# Designing a minibinder for a YlxR domain protein

Our target is a YlxR domain-containing protein from Pseudonocardiaceae.

Target sequence: MVRRRGSVFTHNGPVRTCIGCRARTLPSELLRVVVVDGAVVPDTRRRLPGRGAWLHPDPSCLRDAEKRRAFPRAFRVPGPLDVERVRGHLAQQEHQVQGSPRDRQEARKQVDPS

Starting binder: NIFRYLLRNIRYFDVDDIARIGARYAVRRGPRELRRYIRRIYRRLLRLDPDPADDATYNFLYYYRRLQ

This is the structural model for those sequences.
């Protein structure tokens, strides 16, 4: 293999870095979030204006970003930001992608069968 | 002046939008303007976290190469 991992994963388009785990990957694997009135909101349609940040749809990545206070720095705004809309979105998404109860309990986040 | 507009309104543009616009500008204006745009973008991006700045650099070069 003459190409690095990055060439295989990300070379087909622009890249984004998850603000939580800091992995560089394709935007299709990440949730764009923006700030609105002191709150970080999910931008699933990528239509909201403004500087965005990118996050794996994974509560652990949200937790990492909060610990580092990464959102205020990324958005260039003062003070703490309310992330509960993103937290709720990730929790709702986790319930929706779960298949059978057994598969859910094994902590594999299955895609919706449809 | 497009640079002044972008810098004054940077909070309204995603970093990728700036990279895309800059690549199109650099193709029309030539390699001297490309270096100028990179320096101005880097001066602004150095005030950001390193990850967004690296992504912007990569995406700028990605868009520029596709326009050649």
């Amino acid at each position: 293999m003459v190409r690095r991992r990055g060439s295989v994963f990300t070379h087909n388009g622009p890249v984004r870095t998850c603000i939580g785990c800091r992995a560089r990957t394709l935007p299709s694997e990440l949730l764009r979030v923006v700030v609105v009135d002191g709150a970080v909101v999910p931008d699933t349609r990528r239509r909201l204006p403004g500087r965005g940040a990118w996050l794996h749809p994974d509560p652990s990545c949200l937790r990492d970003a909060e610990k580092r206070r990464a959102f205020p720095r990324a958005f260039r705004v003062p003070g703490p930001l309310d992330v509960e809309r993103v937290r709720g979105h990730l929790a709702q998404q986790e319930h929706q992608v779960q298949g059978s109860p057994r598969d859910r309990q094994e902590a594999r986040k299955q895609v919706d069968p449809s | 002046n497009i640079f002044r507009y972008l810098l004054r309104n940077i909070r309204y543009f995603d970093v990728d939008d700036i990279a895309r616009i800059g690549a199109r500008y650099a193709v029309r204006r030539g390699p001297r303007e490309l270096r100028r745009y990179i320096r101005r973008i880097y001066r602004r991006l150095l005030r950001l976290d390193p990850d967004p700045a690296d992504d912007a650099t990569y995406n700028f070069l990605y868009y520029y190469r596709r326009l050649q």

Every structure and binding outcome we discuss is computed, and none is measured.

## 1. I10D and Y62V

For I10D with Y62V, the predicted outcome is a loss of affinity relative to the parent sequence, our best design so far. One swap puts a charge in place of a hydrophobic side chain in the binder's helix 1, and the other removes an aromatic ring from helix 4. Neither design has a reliable placement on the target, so contacts cannot tell us which swap matters. We keep neither.

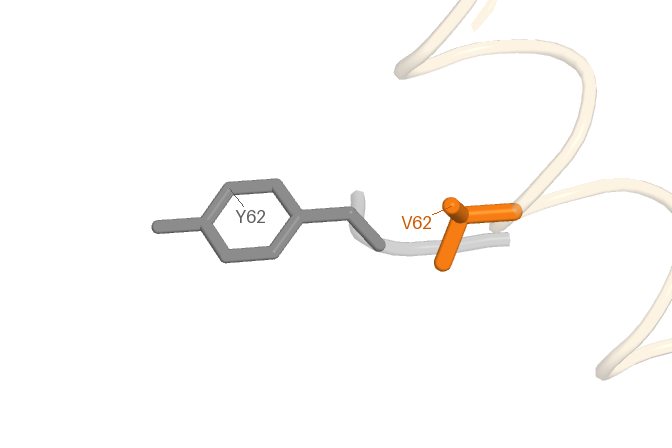
Y62V, with the old binder laid onto the new pose, the old side chain gray and the new one orange; target residues, blue in close-ups, are too distant to draw here. Each close-up shows one of several predicted models, with close polar atoms joined by dashes; the text counts only contacts that most of the models share.

## 2. Y62R

Y62R appears to impair predicted binding to the target. Again, neither design settles into a clear pose. A positive charge may be a poor replacement for a ring when the target is so rich in arginine, but we have no contacts to support that idea. The parent sequence stands.

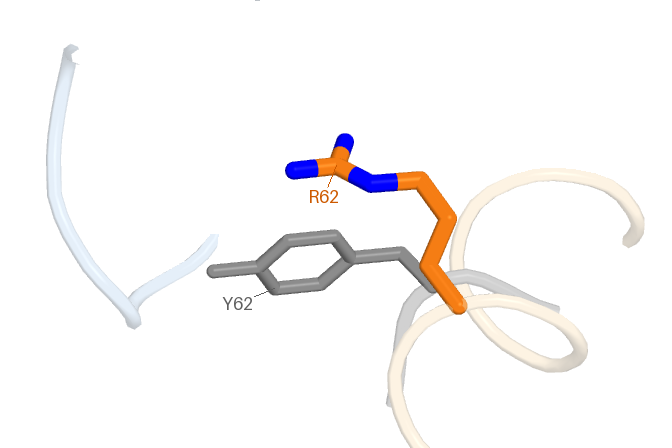
Y62R, with the old binder laid onto the new pose and no target residue near enough to draw.

## 3. N1Q

A note on N1Q: it weakens predicted affinity for the target. This swap lengthens the binder's first side chain, in a loop, while preserving its amide. The binder's position is uncertain before and after, leaving the loss unexplained, and we stay with asparagine.

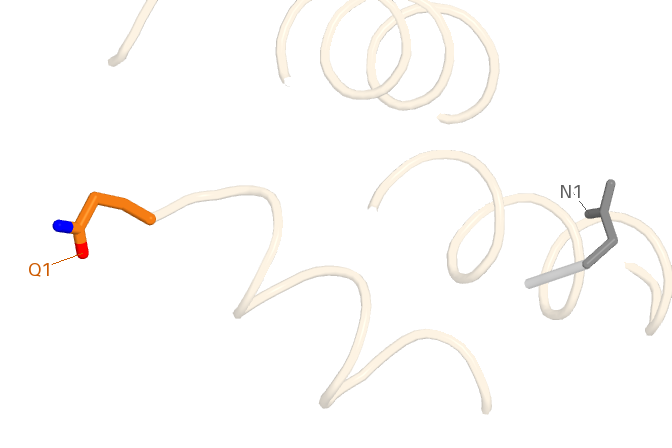
N1Q, with the old binder laid onto the new pose and no target residue within drawing range.

## 4. P52D

For P52D, the prediction is a gain of affinity. The binder now has a credible pose, in which its D52, in helix 4, just grazes target R51 and G52. A negative charge near arginine is plausibly helpful, and removing proline may also let the backbone adjust, but such light contact cannot settle the cause. This candidate becomes the parent sequence.

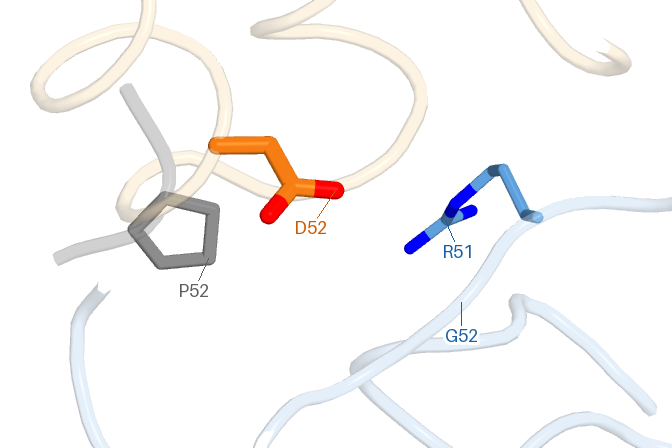
P52D beside target R51 and G52.

## 5. D55L

D55L appears to weaken modelled binding. In the parent sequence, binder D55 in helix 4 rests against target R16, hydrogen-bonds to target T17, including its backbone, and forms a salt bridge with target R24. Leucine has a similar branched shape but can supply none of those polar interactions, which probably explains why the pose becomes uncertain. We keep D55.

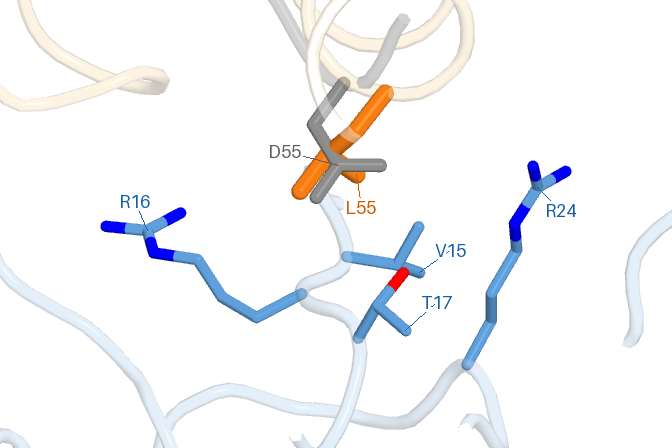
D55L with target V15, R16, T17 and R24.

## 6. D49N and D51S

Now consider D49N with D51S: the pair lowers expected affinity. Binder D49, in a loop, lies against target A74, whereas asparagine finds no lasting contact. Binder D51, in helix 4, touches target T17 and forms a salt bridge with target R22; serine retains only the contact with T17.

Each swap removes a negative charge facing a positive surface, so either could be responsible. Both are dropped.

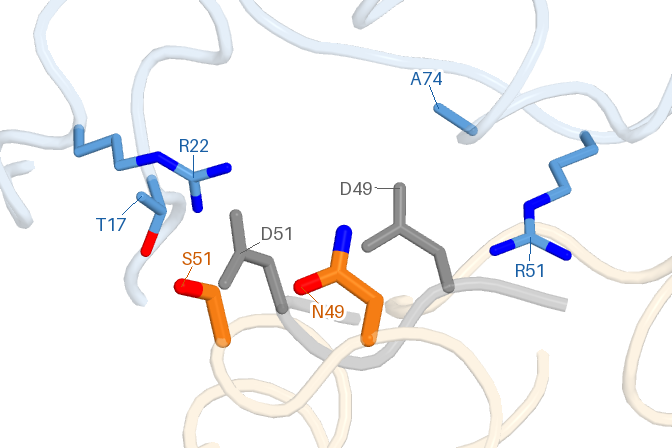
D49N and D51S with target T17, R22, R51 and A74.

## 7. D16E

For D16E, the predicted outcome is a large loss of affinity. Binder D16, in helix 2, sits against target P14, and with glutamate the binder has no dependable placement. Since the charge is unchanged, we might infer that the extra length fits poorly or disturbs the helix, though the P14 contact hardly explains so large an effect. Aspartate stays.

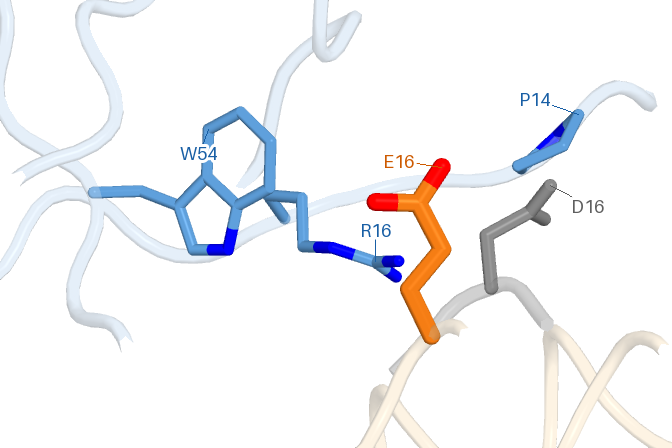
D16E with target P14, R16 and W54.

## 8. L61Y

L61Y appears to have little or no effect on predicted binding. At this position in the binder's helix 4, neither leucine nor tyrosine touches the target consistently. In this parent sequence, the added ring and hydroxyl seem to have nothing to engage, and we retain leucine.

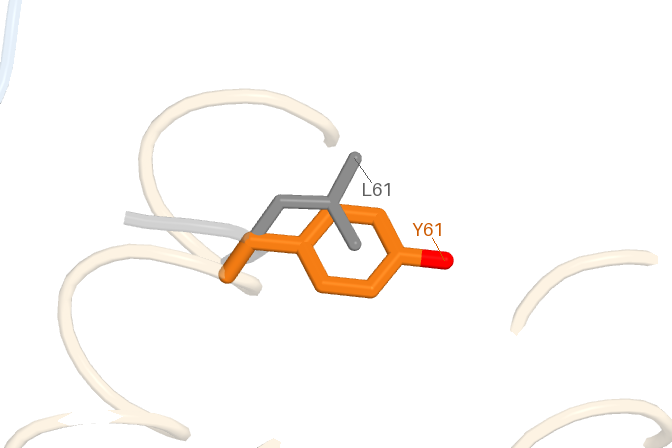
L61Y, with no target residue close enough to show.

## 9. D55W

A word on D55W: it sharply weakens predicted affinity. We give up the carboxylate that pairs with target R24 and hydrogen-bonds to target T17, and the binder no longer finds a convincing pose. Taken with the leucine result, this suggests that hydrophobic bulk cannot substitute for those polar interactions. The parent sequence is unchanged.

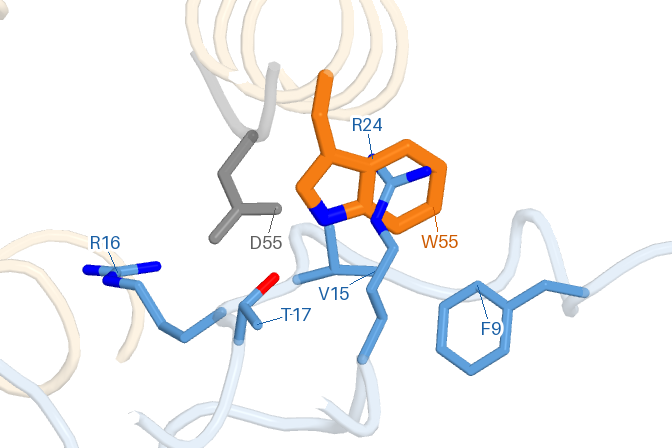
D55W laid onto the earlier design's pose, with target F9, V15, R16, T17 and R24.

## 10. D49S

For D49S, the computed outcome is a large loss of affinity. Binder D49 leans on target A74, and with serine the whole placement becomes doubtful. That modest contact does not account for the loss. Perhaps aspartate shapes the loop or contributes useful charge, which would also fit the earlier loss involving D49N. We keep D49.

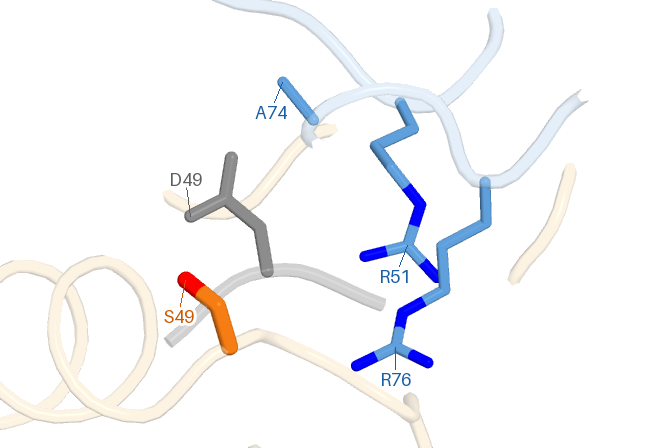
D49S with target R51, A74 and R76.

## 11. Y62W and R66Q

Y62W with R66Q appears to improve predicted binding greatly. Both sit in the binder's helix 4. Binder Y62 contacts target N12 and G13 and hydrogen-bonds to the N12 backbone. Tryptophan gives up that bond but spreads across target F9, N12, G13 and P14, while binder L61 and R65 now also meet F9.

A broad indole ring suits the flat faces of phenylalanine, proline and exposed backbone. Binder position 66 makes no persistent contact before or after, so tryptophan is the likelier contributor, but this candidate does not separate the swaps. Both enter the parent sequence.

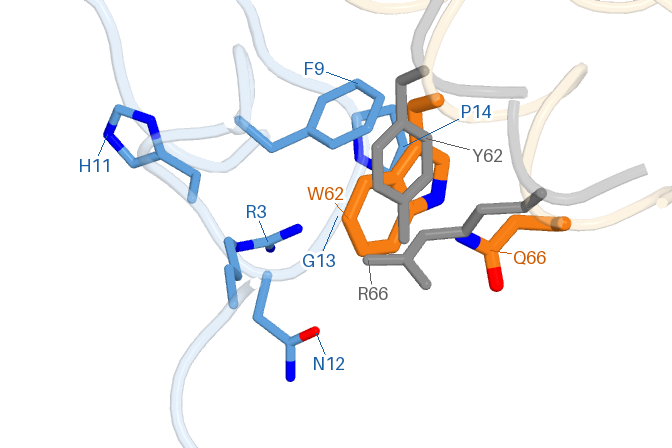
Y62W and R66Q with target R3, F9, H11, N12, G13 and P14.

## 12. D55N

Now take D55N: it greatly reduces expected affinity. Like aspartate, asparagine lies against target V15 and R16 and hydrogen-bonds to target T17. However, the bond to the T17 backbone disappears, and the salt bridge with target R24 becomes a hydrogen bond. Farther away, binder R47 loses its backbone hydrogen bond to target R76, and binder Y58 lets go of target F9 and the T10 backbone.

Because the size hardly changes, we can infer that the charged carboxylate itself matters. D55 remains.

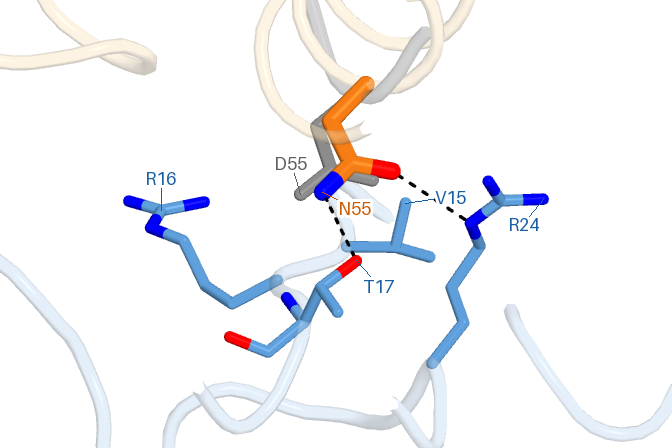
D55N with target V15, R16, T17 and R24.

## 13. N59W and L61V

For N59W with L61V, the prediction is a steep loss of affinity. In helix 4, binder N59 touches target P14 and hydrogen-bonds to the backbone of target V15, while binder L61 rests on target F9. After the swaps, there is no trustworthy pose. Tryptophan may crowd a site suited to a small amide, or valine may fall short of F9. We cannot tell which, and carry neither forward.

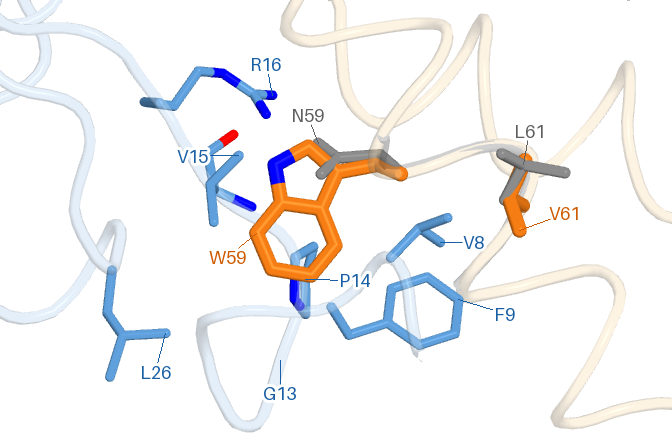
N59W and L61V laid onto the earlier design's pose, with target residues including F9, P14 and V15.

## 14. D14E

D14E appears to strengthen modelled binding greatly. Binder D14, in a loop, already forms salt bridges with target R16 and R32. Glutamate preserves them, adds hydrogen bonds to target W54 and the backbone of target G52, and settles against W54. Elsewhere, binder D16, L48 and D55 gain packing against target P14, R51 and T17, respectively.

The extra methylene probably lets the same charge reach more partners. Compare D16E, where identical chemistry gives the opposite prediction: the useful length depends on the site. We adopt E14 into the parent sequence.

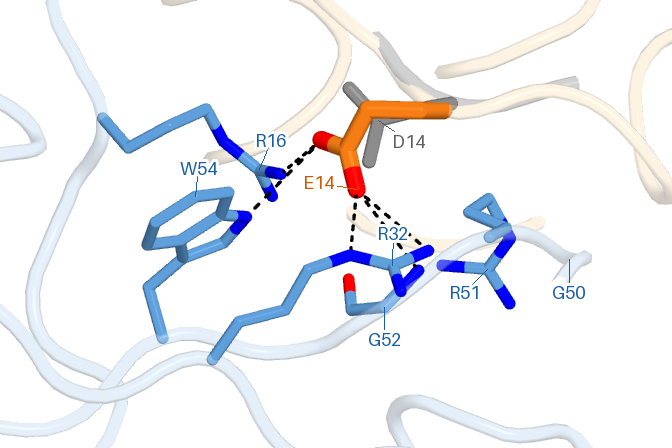
D14E with target R16, R32, G50, R51, G52 and W54.

## 15. W62N

A note on W62N: it severely weakens predicted affinity. Binder W62 covers target F9, N12, G13 and P14, and with a small amide there the binder cannot be placed reliably. This single swap supports the inference that the site favors a large aromatic surface, consistent with the earlier valine and arginine candidates. We hold on to W62.

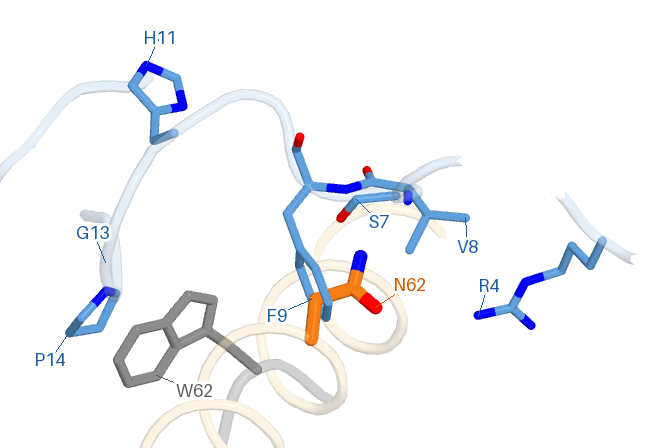
W62N laid onto the earlier design's pose, with target residues including F9, H11, G13 and P14.

## 16. R11E and D55G

For R11E with D55G, the predicted outcome is a large loss of affinity. Binder R11, in helix 1, only brushes target R51. Binder D55 forms salt bridges with target R16 and R24 and hydrogen-bonds to target T17. With both swaps, the pose is unresolved.

Glycine removes that carboxylate and may loosen the helix, making it the stronger suspect, although the charge reversal could also contribute. We discard both.

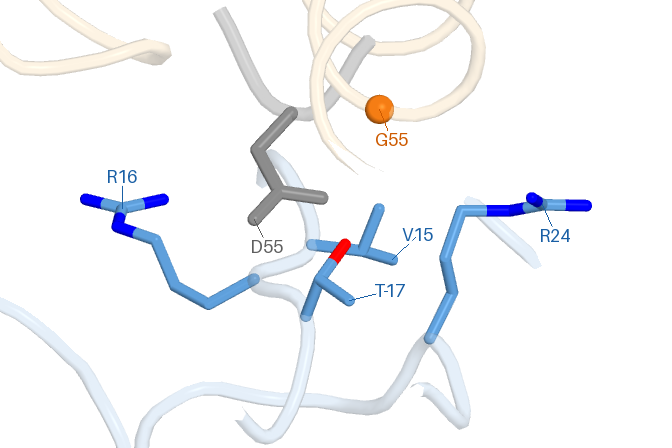
D55G with target V15, R16, T17 and R24.

## What this target wants from a binder

Our best design carries D14E, P52D, Y62W and R66Q. It has a confidently modelled interface and is predicted to bind far better than the starting binder.

Final sequence: NIFRYLLRNIRYFEVDDIARIGARYAVRRGPRELRRYIRRIYRRLLRLDPDDADDATYNFLWYYRQLQ

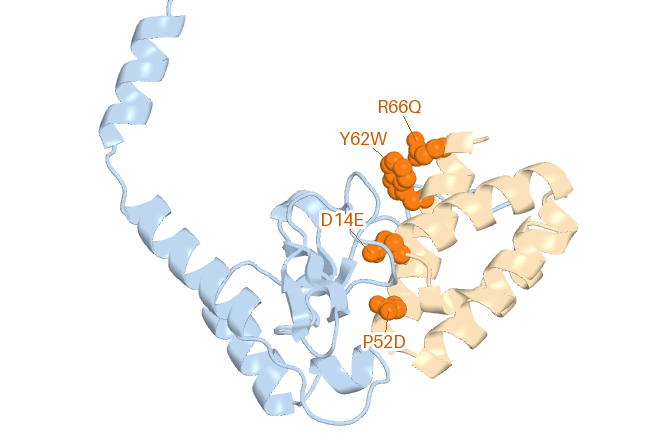
The whole final complex, with the target pale blue, the binder pale orange and the side chains changed by D14E, P52D, Y62W and R66Q as orange spheres.

So what do the predictions favor? First, they favor acidic side chains facing the target's arginines. Binder E14 pairs with target R16 and R32, binder D51 with target R22, binder D52 with target R16 and R51, and binder D55 with target R16 and R24. Length matters too, with glutamate preferred at binder position 14 and aspartate at 16.

Second, they favor aromatic and hydrophobic side chains along the target loop around F9 and P14. Binder W62 spans both residues, with binder Y58, L61 and R65 against F9 and binder Y63 against P14. Binder Y58 and N59 also hydrogen-bond to that loop's backbone. The roles of Y58, Y63 and R65 rest on modelled contacts alone, since no swap tests them.

Finally, the predictions argue against small or charged replacements at binder position 62, against trading binder D49 for serine, and above all against removing the carboxylate of binder D55, where even asparagine is expected to cost a great deal of affinity.